A helical minibinder against the strand surface of LolB

A binder at this site must cover exposed nonpolar side chains while satisfying the charges and backbone groups that lie among them, since a polar group taken out of water needs a new partner. The target is the outer-membrane lipoprotein LolB from Colwelliaceae, and the site is built mainly from strands, with valine, leucine and aromatic rings interspersed with lysines and glutamates. All structures and binding outcomes here come from a predictive model, and none has been measured.

Target sequence: MSNSRLKFPQPSKNIFITAIMLFLTACTTPLPQQPVVEQLLQDKNERAAQLAQLTSWTIKGKIAFIEGDDKQSANLYWQQDNNTLQLKLTSFLGVNVLTLSSANEQHVLTANGKTYTDDNLEDLLNQVSAIRLPVKALSYWLKGLKAQTEDVVLYSQTTQLPETLNAWVNHTYWHIDYQQYNLVNNYRLANKISIKHRDLTIKIAIHHWDID

Starting minibinder, 73 residues: GILEKFIEEHPELPESFDYFKDPLEEKYFPKGKDAIIDFLNRFADEAEDSENEEFRKSMFETRRLLLEAVEKQ

Here is the predicted structure of the unmutated complex.
Amino acid sequence: MSNSRLKFPQPSKNIFITAIMLFLTACTTPLPQQPVVEQLLQDKNERAAQLAQLTSWTIKGKIAFIEGDDKQSANLYWQQDNNTLQLKLTSFLGVNVLTLSSANEQHVLTANGKTYTDDNLEDLLNQVSAIRLPVKALSYWLKGLKAQTEDVVLYSQTTQLPETLNAWVNHTYWHIDYQQYNLVNNYRLANKISIKHRDLTIKIAIHHWDID
Amino acid sequence: GILEKFIEEHPELPESFDYFKDPLEEKYFPKGKDAIIDFLNRFADEAEDSENEEFRKSMFETRRLLLEAVEKQ
């Protein structure tokens, strides 16, 4: 009998499916490639909200510490998962220069063949370096996010992406510049980051963001 | 320079003064007057959504005073 479930299954069903198919075919007309600037444009508040929810990520790249005439560089690995992190600096020969593991108020630093532990991350880092690197704040700054509400970001007028971030950690000034933005899984993230604090300049070149 | 005269003319510095001084000295003074004015205007506006009302008020007042000092140059 022609009035089964699929006889003119209601013109709406067949017509709807056909219309969707035709609509999709009509929408397959190729669009011109958008300039990189337009692909990177994103409302600054929308971006900040989106990246605030990104709590698990890994970066690989290079880091350089420049202070006066002293220049040191290493391969960088940084894995963040909520409040836990794994940070590794290795020489170009693949030898570990520094490793830092931080989880649940337990901090373990290995440098120069020695292992250090402390329940305070800032004190731990101070045991091997005169520079009190604000690693927790840096985890936000790498994404171009404020670590504290008093941080001040200046945004590009063309893309609304962070150009600079200004922060005061323990009453000391940190200046961050962001360059070479790319799309990574719909996140707009900088691959070239310069951090300046007093006479120290830290340059980070990110070769890869791994985000699920 | 501008910051030295500002300090002389304001016996009690605004609470947020260092928030302007640091980036001005680090980046914007070398770039010249137009960059300084652009920075002063944009920087205070970006602090507008701070939860700290006293901080916001200090930032806007300090911008106003620094703009006046820059224009006198």
């Amino acid at each position: 009998m022609s009035n089964s479930r699929l006889k003119f299954p209601q013109p709406s069903k067949n017509i709807f499916i056909t219309a969707i198919m035709l609509f999709l075919t009509a929408c397959t007309t190729p669009l011109p490639q958008q300039p990189v600037v337009e692909q990177l444009l994103q409302d600054k508040n929308e971006r900040a909200a989106q990246l605030a929810q990104l709590t698990s990520w890994t970066i690989k790249g290079k880091i350089a510490f420049i202070e006066g005439d002293d220049k040191q560089s290493a391969n960088l690995y940084w894995q963040q998962d909520n409040n836990t992190l794994q940070l590794k600096l290795t020489s170009f020969l693949g030898v570990n220069v520094l490793t830092l593991s931080s989880a649940n108020e337990q901090h373990v630093l290995t440098a120069n063949g020695k292992t250090y532990t402390d329940d305070n991350l800032e004190d731990l880092l101070n045991q091997v370096s005169a520079i009190r690197l604000p690693v927790k704040a840096l985890s936000y700054w790498l994404k171009g996010l404020k670590a504290q509400t008093e941080d001040v970001v200046l945004y590009s007028q063309t893309t609304q992406l962070p150009e600079t971030l200004n922060a005061w950690v323990n009453h000391t000034y940190w200046h961050i510049d962001y360059q070479q933005y790319n799309l990574v899984n719909n996140y707009r993230l900088a691959n070239k980051i310069s951090i300046k604090h007093r006479d120290l300049t830290i340059k980070i070149a990110i070769h890869h963001w791994d985000i699920d | 320079g501008i910051l030295e005269k500002f300090i002389e003319e304001h016996p009690e510095l605004p609470e947020s003064f260092d928030y302007f001084k640091d980036p001005l000295e680090e980046k914007y003074f070398p770039k010249g007057k137009d960059a300084i004015i652009d920075f002063l205007n944009r920087f205070a506006d970006e602090a507008e959504d701070s939860e700290n009302e006293e901080f916001r008020k200090s930032m806007f007042e300090t911008r106003r005073l620094l703009l006046e000092a820059v224009e006198k140059q």

In the starting design, binder helix 2 lies against target W168 and Y173, while helix 3 covers target V152, L154 and Y155. Each design in this ranked series is compared with its parent, the best design up to that point. Mutations are always in the binder.

The predicted binding call for R42L is a large loss. In the parent, R42 on helix 3 hydrogen bonds to the backbone of target Y155. A leucine side chain has no donor to offer, and the mutant cannot be placed reliably on the target, which suggests that this bond helps position the helix.

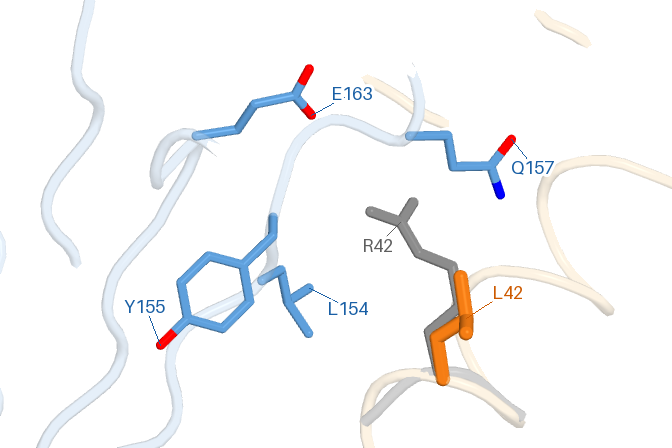
R42L beside target L154, Y155, Q157 and E163, with the old side chain in gray, the new one in orange and target residues in blue. These views use one predicted model apiece and draw its polar contacts as dashes; a bond that most other predictions lack is treated as absent in the text.

Our model estimates that D22L+R42K greatly diminishes binding. Binder D22, on helix 2, hydrogen bonds to target W168 and rests against Y173, and leucine cannot make that bond. Lysine keeps the charge at position 42 but lacks arginine's reach and flat array of donors. No dependable pose emerges, and either mutation could be responsible.

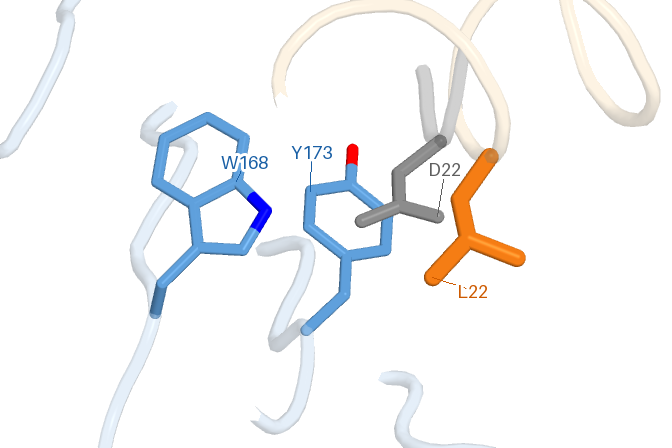
D22L laid onto the parent's pose, near target W168 and Y173.

With D38N in place, the target is predicted to be engaged far worse than by the parent. D38 on helix 3 only grazes target Q157, yet swapping its carboxylate for an amide leaves the binder's position uncertain. The contacts do not explain so large an effect.

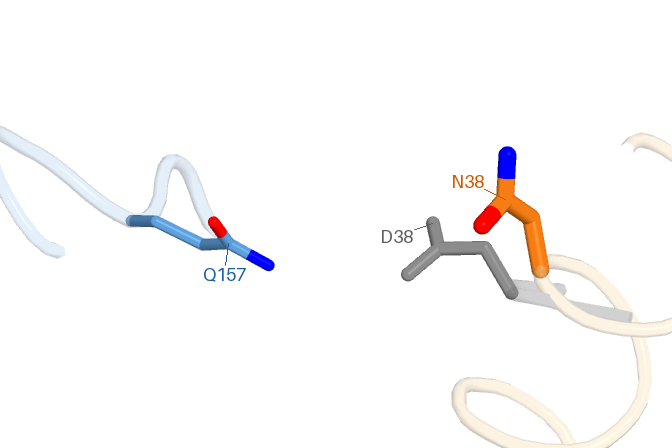
D38N overlaid on the parent's pose, beside target Q157.

Grafting E46M onto the parent sharply loosens its modelled grip. Binder E46, on helix 3, forms a salt bridge with target K44 and lies against Y155. Methionine could supply packing but cannot pair with the lysine, a plausible reason why no convincing complex appears.

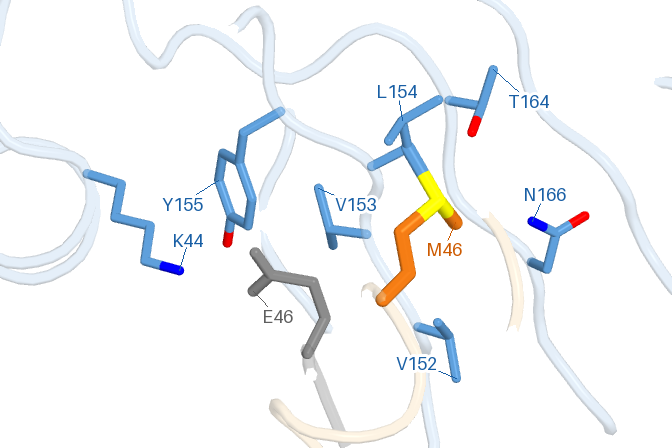
E46M among target K44, V152, L154, Y155 and N166.

For Y19L+A47G, the computed call is a large loss. Y19 on helix 2 leans on target W168, while A47 on helix 3 has no lasting target contact. Leucine removes the ring and glycine may destabilize its helix, but the two effects cannot be separated, and the pose is unresolved.

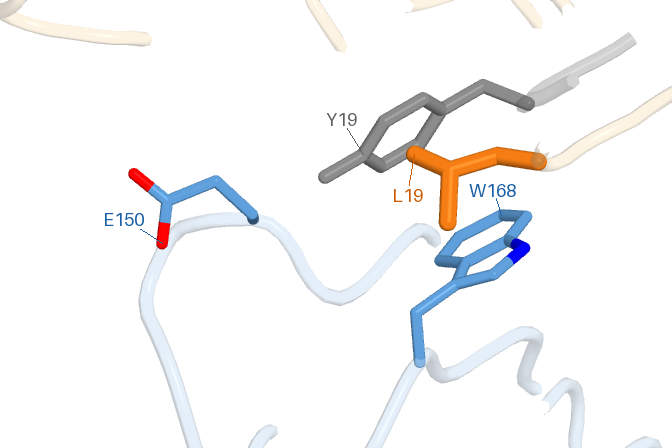
Y19L laid onto the parent's pose, near target E150 and W168.

The model estimates that F43M greatly boosts binding. F43 on helix 3 sits against target V152, L154 and N166, and methionine keeps those same partners. Elsewhere, binder E15 now meets target W168, binder D18 meets target Y173, and binder N52 meets target E150. In exchange, binder D22 and P23 ease off target Y173, and binder K27 loses its salt bridge to target D177. A flexible, unbranched side chain may follow the strand surface better than a rigid ring, letting the helices settle differently. This design becomes the parent.

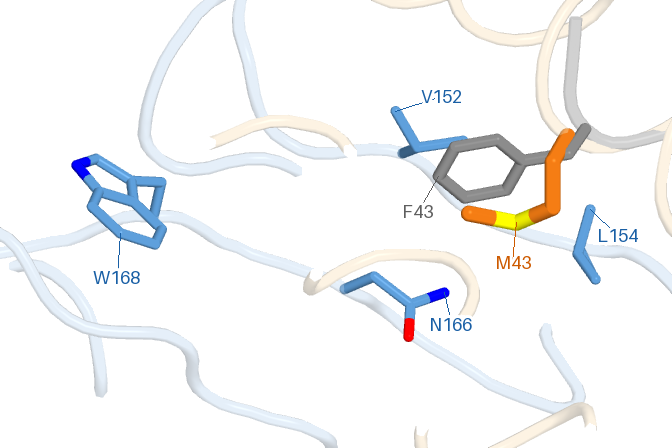
F43M against target V152, L154, N166 and W168.

With F55K+M59I, the target is expected to be held far less well than by the parent. On binder helix 4, F55 covers target E150 and V152, and M59 just brushes target V152. Lysine might seem a good partner for the glutamate, but it also puts a charge next to the valine. The model settles on no clear pose, and the branched isoleucine may share the blame.

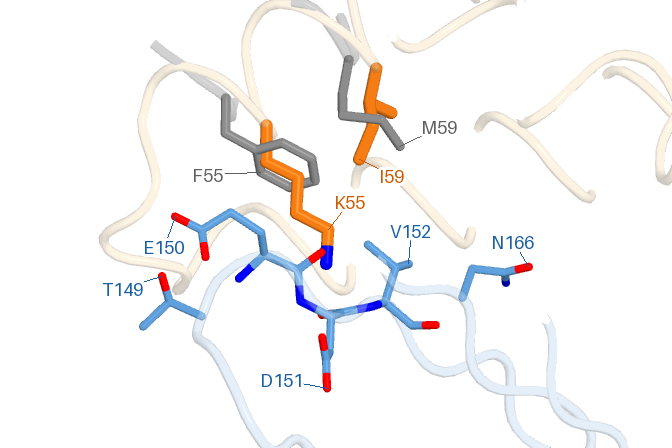
F55K+M59I superposed on the parent's pose, near target T149, E150, V152 and N166.

Putting M43L into the parent greatly loosens its predicted grip. Binder M43 fits against target V152, L154 and N166, whereas the leucine variant has no reliable placement. Phenylalanine and leucine are both hydrophobic and both rank well below methionine, so shape and flexibility probably matter here.

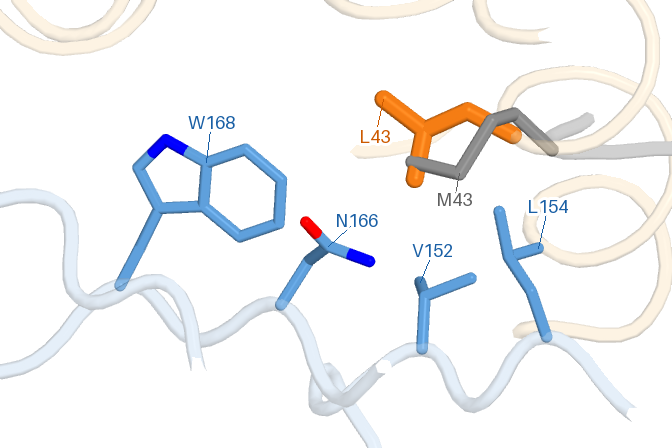
M43L beside target V152, L154, N166 and W168.

The predicted call for Y19F+E51K is a heavy loss. In this parent, Y19 hydrogen bonds to the target backbone at E150 and W168 and nestles among V152, N166, A167 and W168. Binder E51, in a loop, only skims target T149. In the mutant the pose shifts, and neither new residue keeps a steady contact. Loss of the tyrosine hydroxyl is an attractive explanation, although the charge reversal comes with it and may contribute.

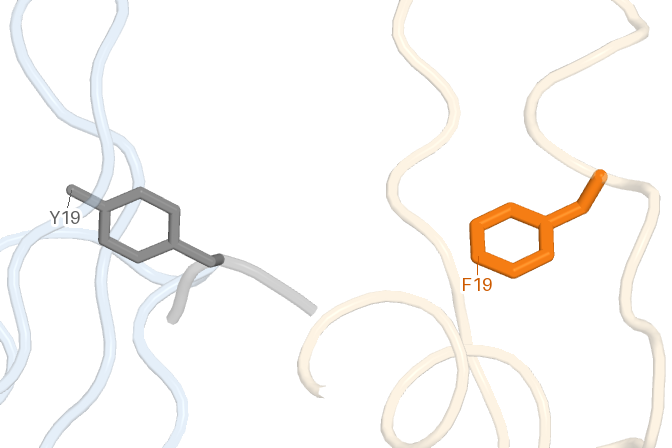
Y19F with the parent laid onto the new pose, where no target residue is close enough to be drawn.

Our model estimates that S50E+F55I weakens binding severely. Binder loop residue S50 hydrogen bonds to both the backbone and the side chain of target T149, and binder F55 lies over target E150 and V152. Glutamate may be too long for the serine's place, and isoleucine lacks the ring's broad face. Either could account for the lack of a trustworthy pose.

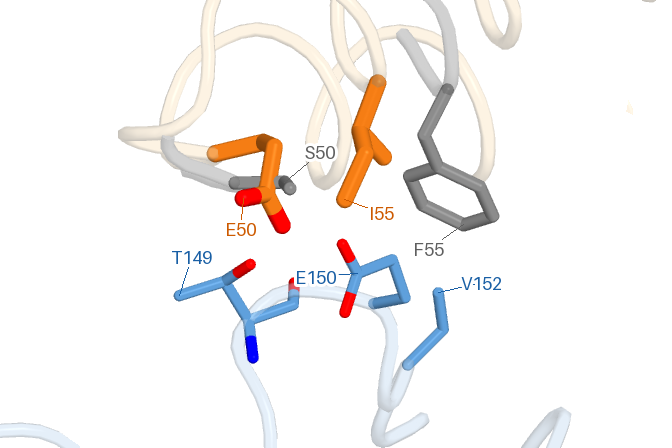
S50E+F55I laid onto the parent's pose, with target T149, E150 and V152.

With E46W in place, modelled engagement is far worse than the parent's. The salt bridge from binder E46 to target K44 is no longer possible, and a bulky indole replaces the chain that lay against target Y155. No firm pose results, consistent with a need for the charge.

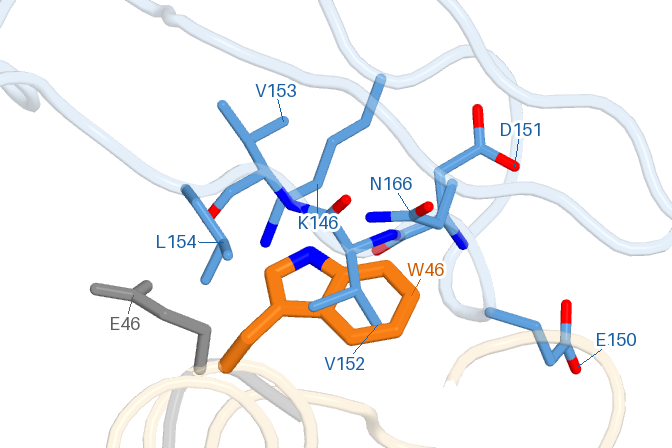
E46W overlaid on the parent's pose, near target K146, E150, V152 and L154.

Grafting E46L onto the parent loosens its computed grip drastically. Leucine is much smaller than tryptophan, yet it too leaves the binder without a defined position. What it shares with methionine and tryptophan is an inability to form a salt bridge with target K44, so missing charge is a likelier cause than bulk.

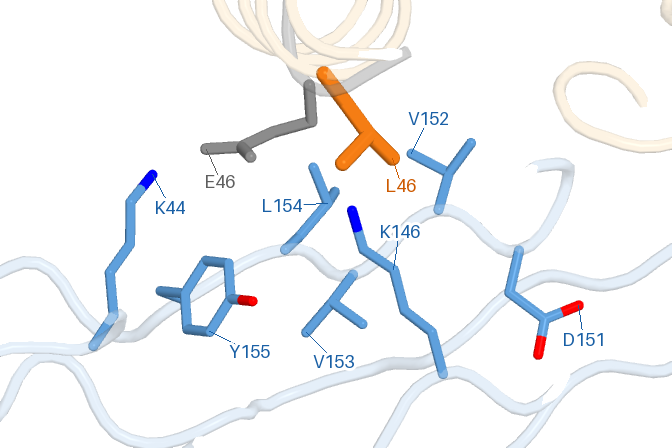
E46L superposed on the parent's pose, near target K44, K146, L154 and Y155.

The binding call for R42W+E46L is a large predicted loss. The pair removes the side chains that bond to the backbone of target Y155 and to target K44, and no credible complex is found. E46L alone already fares badly, so we learn only that tryptophan at position 42 does not rescue it.

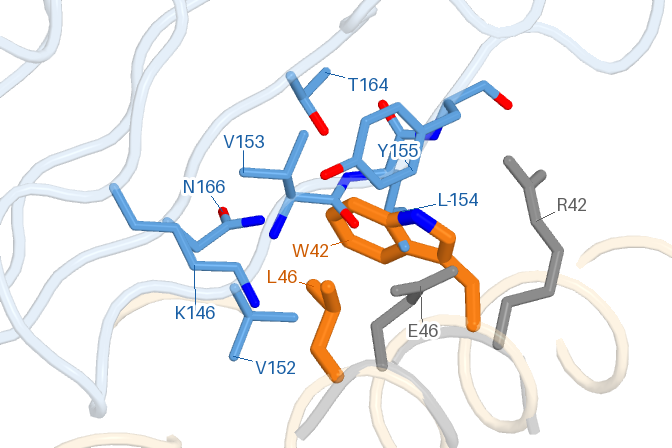
R42W+E46L laid onto the parent's pose, near target V152, L154, Y155 and N166.

The model estimates that P14E boosts binding. Neither residue at this helix 2 position makes steady contact with the target, but binder D18 gains a hydrogen bond to target W168, and binder E46 gains packing against target L154. The effect is presumably indirect: replacing proline restores a backbone amide hydrogen and may let the helix adjust. P14E joins F43M in the parent.

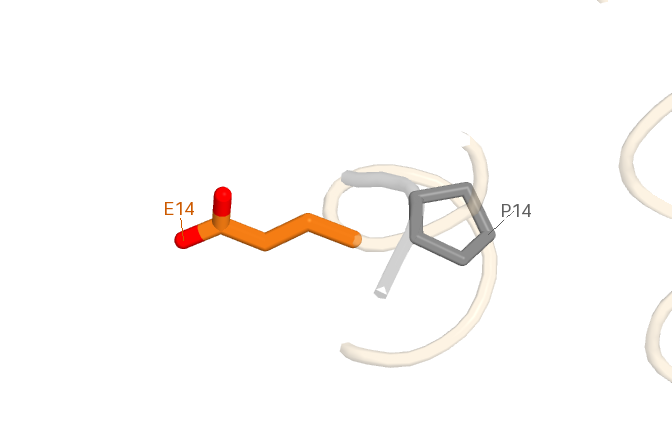
P14E, with no target residue near enough to be drawn.

With D18S+D22M in place, the target is predicted to be engaged better than by the parent. On helix 2, D18 hydrogen bonds to target W168 and touches Y173; serine gives up the bond but lies against both rings. Binder D22 scarcely reaches target Y173, whereas methionine extends across Y173, H175 and K196. This aromatic patch may prefer neutral packing to nearby carboxylates, though neither mutation can be credited alone. Both are carried forward.

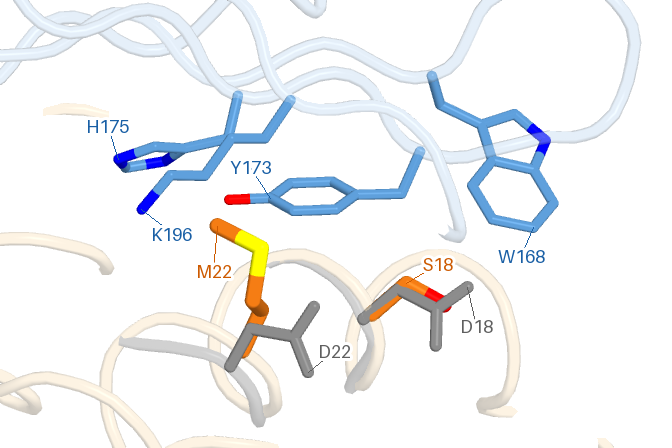
D18S+D22M against target W168, Y173, H175 and K196.

Adding D49Y to the parent leaves its predicted grip about the same. Aspartate and tyrosine at this helix 3 position both make only glancing contact with target K44, K146 and T149, so the ring apparently finds little to cover. The parent keeps D49.

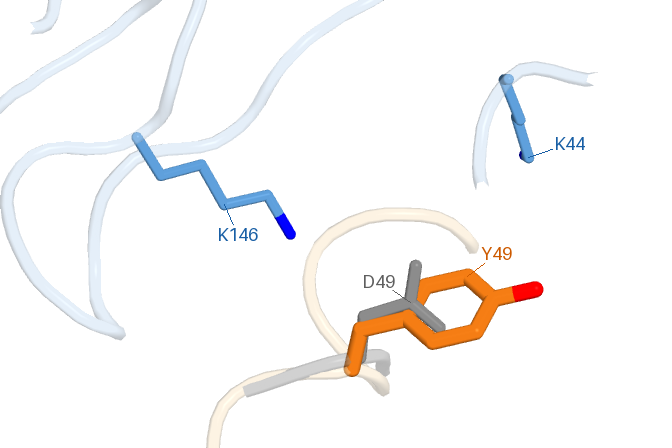
D49Y near target K44 and K146.

For F55M, the computed call is a loss. Methionine still touches target E150 but loses the ring's contact with V152, and binder S50 loses a hydrogen bond to target T149. The ring may both cover the valine and steady the neighbouring binder loop. F55 stays.

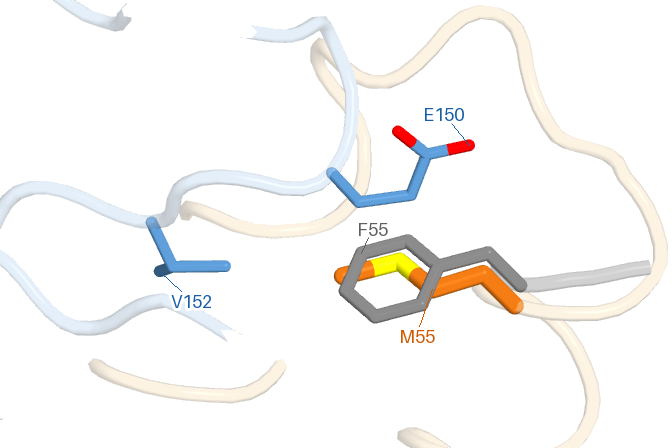
F55M beside target E150 and V152.

The best design overall carries P14E+D18S+D22M+F43M. It is predicted to bind far better than the start, and its interface is modelled with confidence.

Final sequence: GILEKFIEEHPELEESFSYFKMPLEEKYFPKGKDAIIDFLNRMADEAEDSENEEFRKSMFETRRLLLEAVEKQ

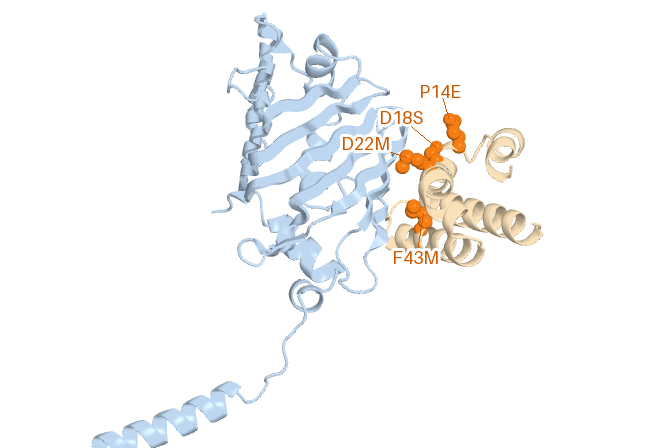
The whole final complex, with the target in pale blue, the binder in pale orange and the side chains that differ from the start as orange spheres.

The predictions favor a snugly packed centre held by specific polar bonds. Over target V152, L154 and N166 they prefer methionine at binder position 43 to phenylalanine or leucine, with binder F39 alongside on target L154. Tyrosine at 19 supplies both packing and bonds to the target backbone, and phenylalanine at 55 spans target E150 and V152. Along target W168, Y173 and H175, the favored combination is a small neutral residue at binder position 18 with methionine at 22, and glutamate is preferred to proline at 14.

Around that centre, the predictions favor keeping binder R42 for the backbone of target Y155, binder E46 for target K44, and binder D38 despite its scant contact. The best design also pairs binder E26 with target K196, and binder loop residues 50 to 52 with target T149 and E150. The clearest thing to avoid is trading the charged anchors at 42 and 46 for hydrophobic side chains.